Student: What is the target?

Tutor: A MarR family transcriptional regulator from Actinomycetota, possibly just one domain of it. The site spans strands, loops and parts of the neighbouring helices. All structures and binding outcomes here are computed predictions, with no assay behind them.

Student: The target sequence is: MRRRLRQSQAEGELTLPETAALSRLHRAGPTTSAALARLEQITPQSMGATLGSLEARGLVARGADPDDGRRVILSLTAAGGEVLRSRRNAKAEQLAQALAAEFTREELAQLLAAAPLIERVAERL

The starting nanobody, numbered sequentially along its chain, is: DVQLQESGGGLVQAGGSLRLSCAASGSISSFDEVGWWRQAPGKEREFVARIDRSGSTLLADSVKGRFTISIDSAENTLALQMNRLKPEDTAVYYCFASKKQFYWGQGTQVTVSS

Modelled complex:
């Protein structure tokens, strides 16, 4: 079955491409639209649409590069940073509820003990 | 209208240190991000470091461990402490601030001789 590719307005949440772009800006700092498209391995046109949606919502700021007016520089706004923080907290809460429902206390202790090791593996990826 | 003015640039030998400052006409803490970009001859401007409204800092990989960014709220200045400078750090350094739009300083030259 063909899936709709448009962002769902009914959810009121960020799409995956929007979240990826915000996260990249948070981790790598302000950068150009072209560099962001390359880093996320999507077309400039797709990145432009994603950034346009984020800008319309006040989550990113944009400006022209003073040395080349065709280059667009993007940065997070305070609101964009807050959305990322809130999303991370909500996912952490969902995970905590799922863990409490699915695992014994001993299993949870094993998962918590493994977290630093998993982080070290993630740093290699 | 926001005006940014850099100072502290100059000539330094490799391995040396410099401290750049940026004075703003408005409150630096009111921006979403403030920081530094640089431009070497013949290259595009590149990101160096920023500090956001929460006080969280981020530095480019090429300067991590050598540069430190900070705000002095009492003096309303942004600073970049640059240690263990390399010839590759030679560039014009621009202060920047962002909120609804971007604001740039005039730039200060940093030259690192080998």
């Amino acid at each position: 079955m063909r899936r709709r590719l448009r962002q769902s307005q009914a959810e009121g949440e960020l799409t995956l491409p929007e979240t990826a772009a915000l996260s990249r800006l948070h981790r790598a700092g302000p950068t150009t639209s072209a560099a962001l498209a390359r880093l996320e391995q999507i077309t400039p046109q797709s990145m432009g649409a994603t950034l346009g949606s984020l800008e319309a919502r006040g989550l990113v700021a944009r400006g022209a590069d003073p040395d080349d007016g065709r280059r667009v520089i993007l940065s997070l706004t305070a609101a964009g940073g807050e959305v990322l923080r809130s999303r991370r907290n909500a996912k952490a809460e969902q995970l905590a509820q799922a863990l409490a429902a699915e695992f014994t206390r001993e299993e949870l202790a094993q998962l918590l003990a493994a977290a630093p090791l998993i982080e070290r593996v993630a740093e290699r990826l | 209208d926001v005006q940014l003015q850099e100072s502290g640039g100059g000539l330094v030998q490799a391995g040396g240190s410099l401290r750049l400052s940026c004075a703003a006409s408005g409150s630096i803490s009111s921006f979403d991000e403030v920081g530094w970009w640089r431009q070497a001859p013949g290259k595009e401007r590149e990101f160096v470091a920023r500090i956001d409204r929460s006080g969280s800092t981020l530095l480019a990989d090429s300067v991590k461990g050598r540069f430190t960014i900070s705000i002095d709220s009492a003096e309303n200045t942004l600073a970049l402490q640059m240690n263990r400078l390399k010839p590759e750090d030679t560039a014009v350094y621009y202060c920047f601030a962002s909120k609804k739009q971007f604001y740039w300083g005039q730039g200060t030259q940093v030259t690192v001789s080998s």

How do they meet?

Tutor: The binder's Trp37, Phe47 and Phe96 gather around target Pro30, and its Phe102 lies across the strands. Framework residues Glu44 and Arg45 form salt bridges with target Arg71 and Asp67. Each step is compared with the parent sequence, the best design so far.

Student: What does Ser54Trp do in the binder's CDR2?

Tutor: Predicted affinity is about the same. Serine has no steady contact, whereas tryptophan rests against the target helix at Ala78, Gly81, Glu82 and Arg85. Extra contact brings no clear gain here, so the parent stays.

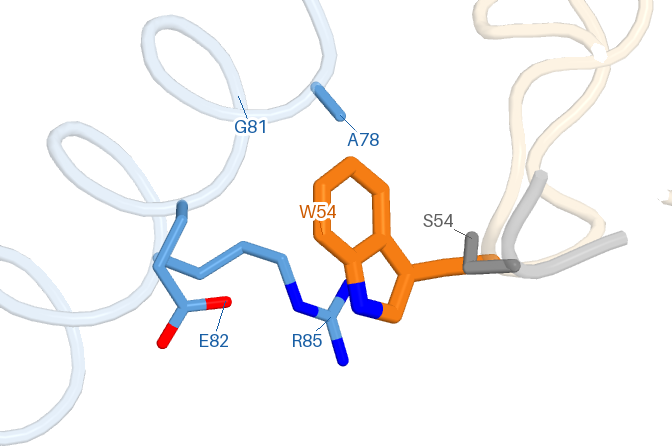
Ser54Trp beside target Ala78, Gly81, Glu82 and Arg85, with the old side chain gray, the new one orange and target residues blue. Dashes in these pictures mark polar contacts in a single prediction; only those that persist from model to model count as bonds in the text.

Student: And Arg50Lys, also in CDR2?

Tutor: Predicted affinity is far lower, and the binder cannot be placed reliably. Arginine only grazes target His26 and Pro30. Lysine keeps the charge, so arginine's reach or its flat, hydrogen-bonding tip may matter.

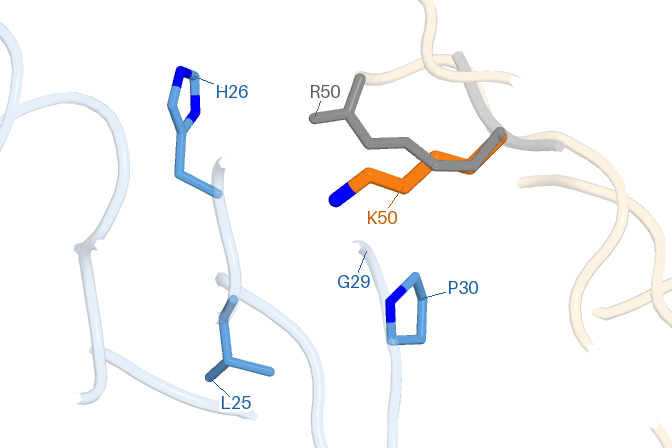
Arg50Lys near target His26, Gly29 and Pro30.

Student: What about Arg53Gln/Leu58Glu?

Tutor: The pair gives much lower predicted affinity and an uncertain binding mode. In the parent, Arg53 leans on target Ala78, and Leu58 on Arg27 and Ala28. This step cannot separate the two swaps.

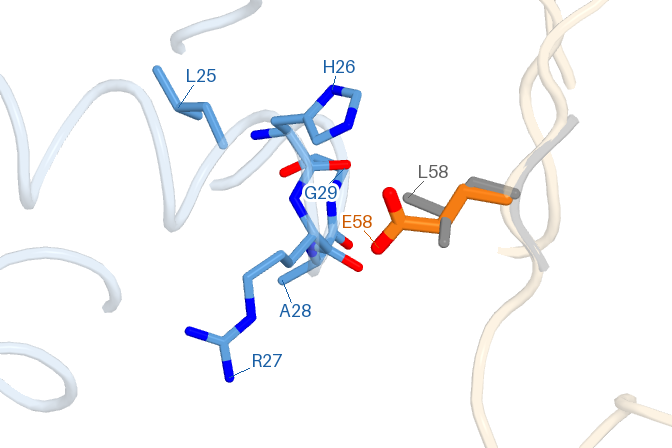
Leu58Glu overlaid on the earlier pose, near target Arg27 and Ala28.

Student: How does Glu33Ser fare in CDR1?

Tutor: Far lower predicted affinity, with no dependable pose. Glutamate only brushes target Pro30, Ser75 and Leu76, so its contacts do not explain a loss this large.

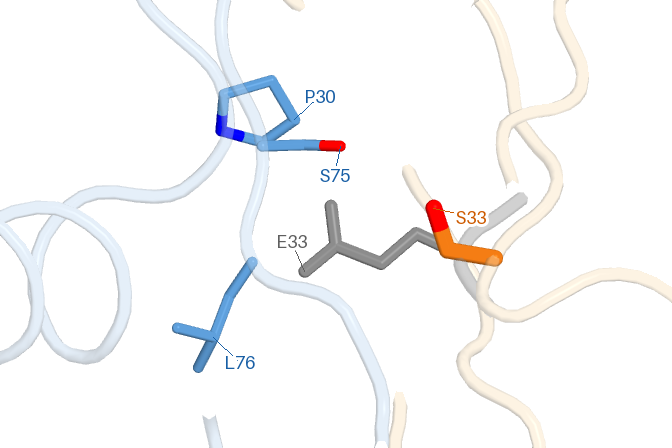
Glu33Ser near target Pro30, Ser75 and Leu76.

Student: And Asp32Pro/Glu33Ile?

Tutor: Predicted affinity is again much lower, and the placement is unclear. Asp32 sits against target Thr77 and Ala78, hydrogen bonding to the Ala78 backbone. Proline's side chain cannot make that bond, but Glu33 changes too, so either swap could be responsible.

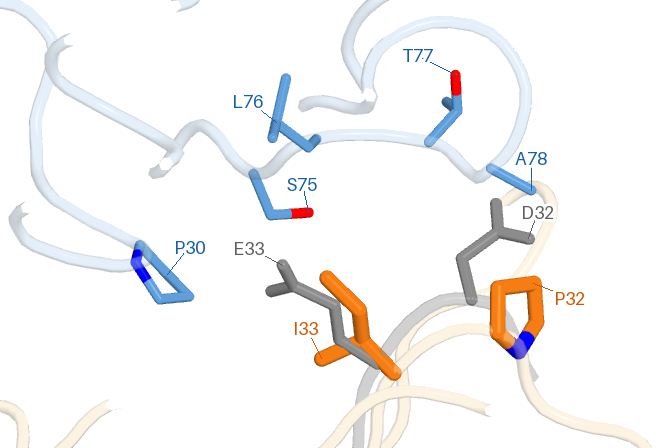
Asp32Pro/Glu33Ile overlaid on the earlier pose, near target Pro30, Ser75, Thr77 and Ala78.

Student: What does Leu58Glu do alone?

Tutor: It is enough to make predicted affinity far lower and the pose unreliable. Glutamate might seem a partner for target Arg27, but leucine's nonpolar contact with Arg27 and Ala28 appears to suit this spot better.

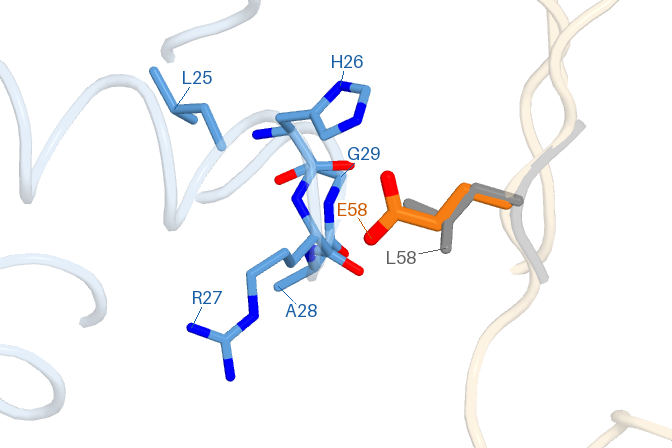
Leu58Glu overlaid on the earlier pose, beside target His26, Arg27 and Ala28.

Student: What happens with Phe102Asn in CDR3?

Tutor: Predicted affinity ends up far lower, without a convincing complex. Phenylalanine covers target Ala61, Arg62, Gly63, Ile73 and Ser75. Small, polar asparagine probably cannot replace a ring on that shallow strand surface.

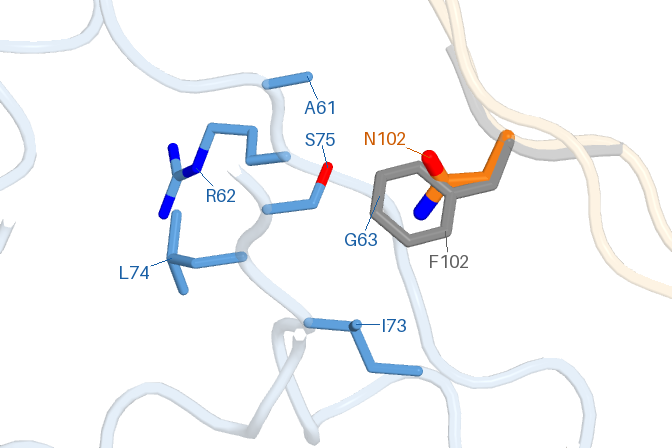
Phe102Asn overlaid on the earlier pose, by target Ala61, Gly63, Ile73 and Ser75.

Student: And Arg53Ala/Ser54Trp?

Tutor: Predicted affinity is higher, and this becomes the parent sequence. Ala53 keeps only a faint contact with target Ala78, Trp54 lies along the helix as before, and binder Arg50 gains a hydrogen bond to the His26 backbone. Since Ser54Trp alone is neutral, removing arginine makes the difference in this setting, perhaps by relieving crowding. Whether that helps without tryptophan is unknown.

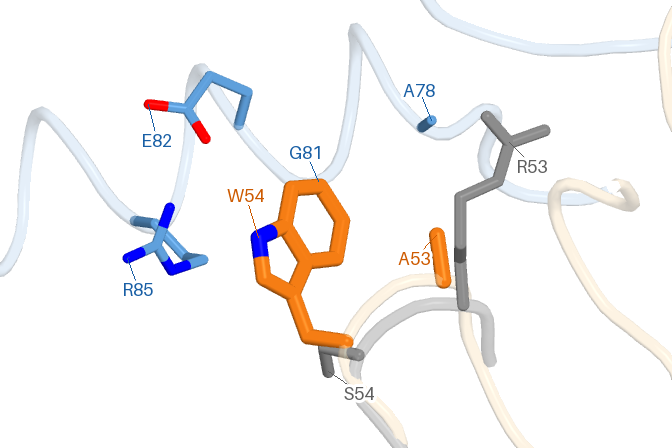
Arg53Ala/Ser54Trp beside target Ala78, Gly81, Glu82 and Arg85.

Student: How about Asp32Glu/Phe102Tyr?

Tutor: Though both swaps are conservative, predicted affinity is much lower and the pose is in doubt. Glutamate may overshoot aspartate's bond to target Ala78, or tyrosine's hydroxyl may fit poorly against the strands. Neither is isolated.

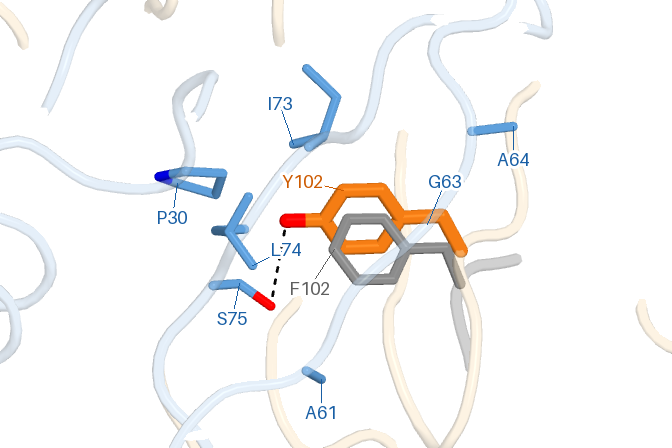
Phe102Tyr near target Ala61, Gly63, Ile73 and Ser75.

Student: What does Ser98Gln do in CDR3?

Tutor: It gives higher predicted affinity and is carried forward. In the current parent, serine hardly reaches target Ser75. Glutamine contacts Ala61 and Ser75 and hydrogen bonds to Ser75 and the Leu76 backbone, while binder Glu33 also gains a bond to Ser75. The longer amide seems to reach polar partners that serine misses.

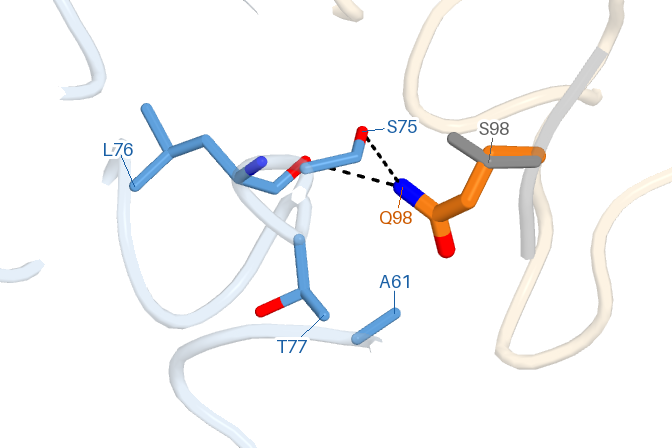
Ser98Gln beside target Ala61, Ser75 and Leu76.

Student: And Trp54Phe?

Tutor: Predicted affinity hardly changes, so tryptophan stays. The smaller ring still meets target Gly81, Glu82 and Arg85, and binder Ala53 takes over the contact with Ala78. Either aromatic appears to serve.

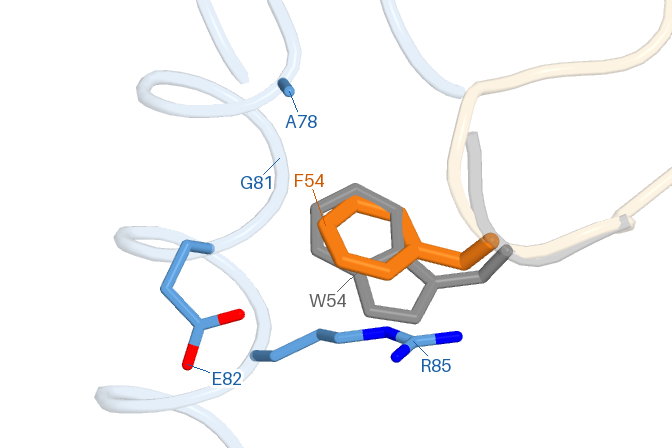
Trp54Phe against target Ala78, Gly81, Glu82 and Arg85.

Student: What about Phe96Trp in CDR3?

Tutor: Predicted affinity is higher, so this swap joins the parent. Phenylalanine meets only target Pro30, while tryptophan extends to Ser75 as well. Binder Gln98 gives up its close packing with Ser75 but keeps its hydrogen bonds. The larger ring plausibly fills the space better.

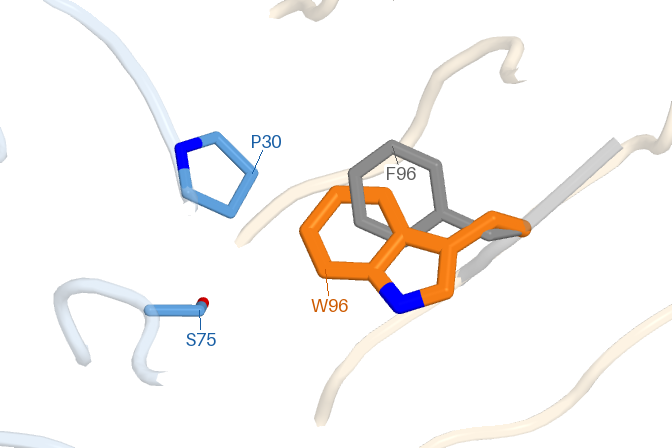
Phe96Trp beside target Pro30 and Ser75.

Student: And Arg50Trp/Ala53Phe?

Tutor: Far lower predicted affinity, despite added contacts. Trp50 presses against target His26, Gly29 and Pro30, Phe53 against Ala78, and binder Glu33 bonds to the Leu76 backbone. However, Arg50's hydrogen bond to His26 is gone. That loss or renewed bulk at position 53 could be the cause.

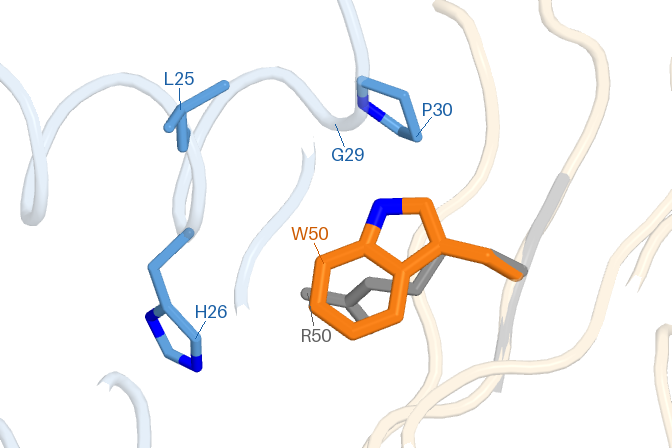
Arg50Trp near target His26, Gly29 and Pro30.

Student: How does Asp32Ile fare?

Tutor: Predicted affinity is much lower, and no trustworthy pose emerges. Isoleucine's side chain cannot hydrogen bond to the target's Ala78 backbone, which suggests that aspartate's short polar contact matters.

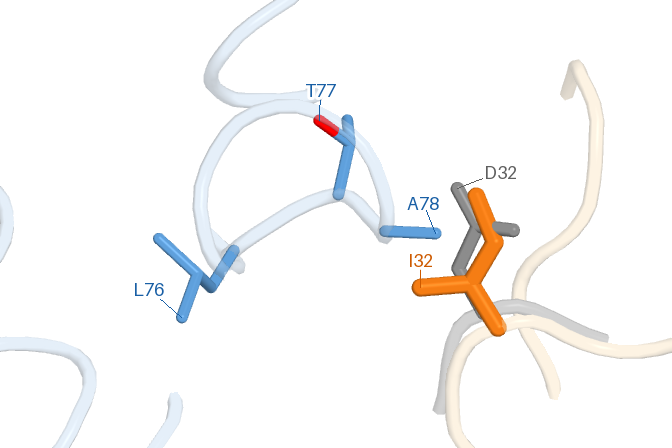
Asp32Ile overlaid on the earlier pose, near target Leu76, Thr77 and Ala78.

Student: What does Asp52Gln do in CDR2?

Tutor: It leaves predicted affinity roughly level and is not kept. Aspartate skims target His26, and glutamine skims Leu76 too. Binder Trp54 trades Glu82 for Leu76 and Thr77, with no evident benefit.

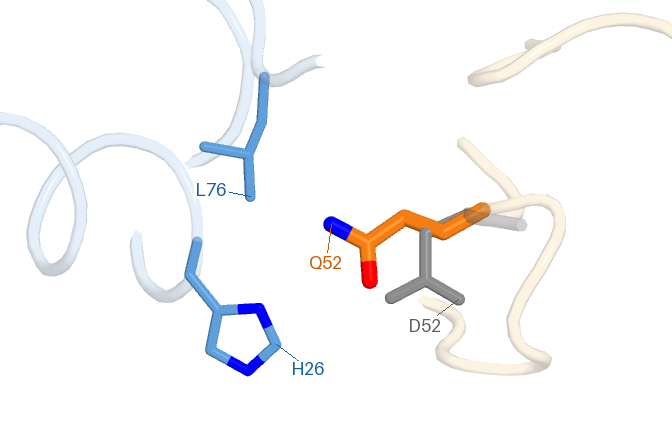
Asp52Gln near target His26 and Leu76.

Student: And Glu33Met?

Tutor: Predicted affinity is lower, so glutamate stays. Methionine makes the same light contacts with target Pro30, Ser75 and Leu76, but binder Trp96 loses Ser75. Glutamate may help organize its neighbours.

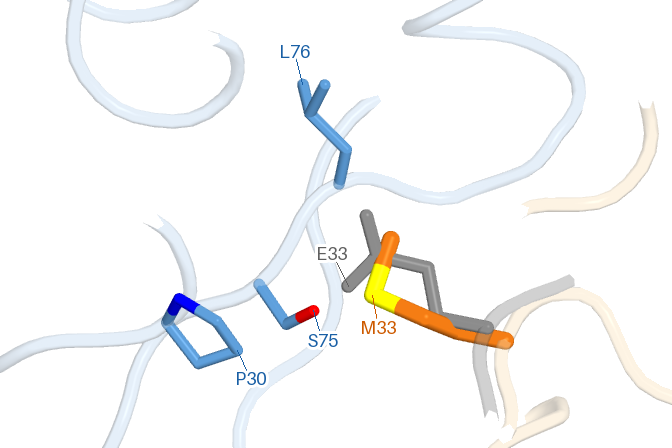
Glu33Met near target Pro30, Ser75 and Leu76.

Student: Which design is best overall?

Tutor: The one carrying Arg53Ala/Ser54Trp/Phe96Trp/Ser98Gln, with far higher predicted affinity than the start and a confidently modelled interface.

Its sequence is: DVQLQESGGGLVQAGGSLRLSCAASGSISSFDEVGWWRQAPGKEREFVARIDAWGSTLLADSVKGRFTISIDSAENTLALQMNRLKPEDTAVYYCWAQKKQFYWGQGTQVTVSS

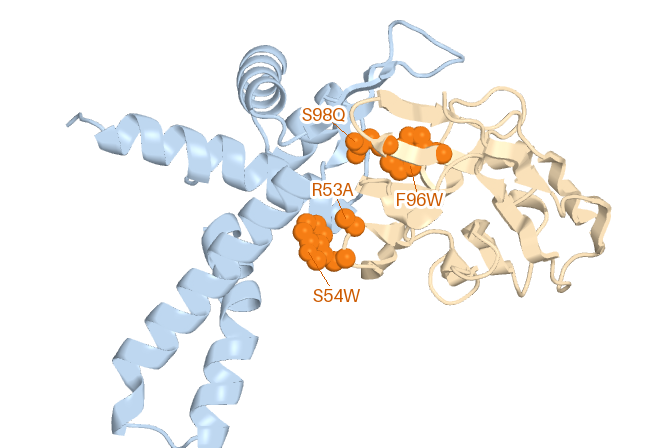
The final complex, with the target pale blue, the binder pale orange and side chains that differ from the start as orange spheres.

Student: So what does this target want from a binder?

Tutor: The predictions favor aromatic cover, with Trp96 spanning target Pro30 and Ser75 and Phe102 across the strands, plus nonpolar Leu58 against Arg27 and Ala28. They also favor polar side chains that reach the target backbone: Asp32 to Ala78, Arg50 to His26 and Gln98 to Leu76. Beside the helix, they prefer a small residue at binder position 53 with tryptophan or phenylalanine at 54. The framework contacts with target Pro30, Asp67 and Arg71 persist in the final design, though no swap tests them.

They disfavor glutamate at binder position 58, asparagine at 102, isoleucine at 32 and even lysine at 50. Glu33 is best kept despite its light contacts, and added bulk alone is no guarantee of higher predicted affinity.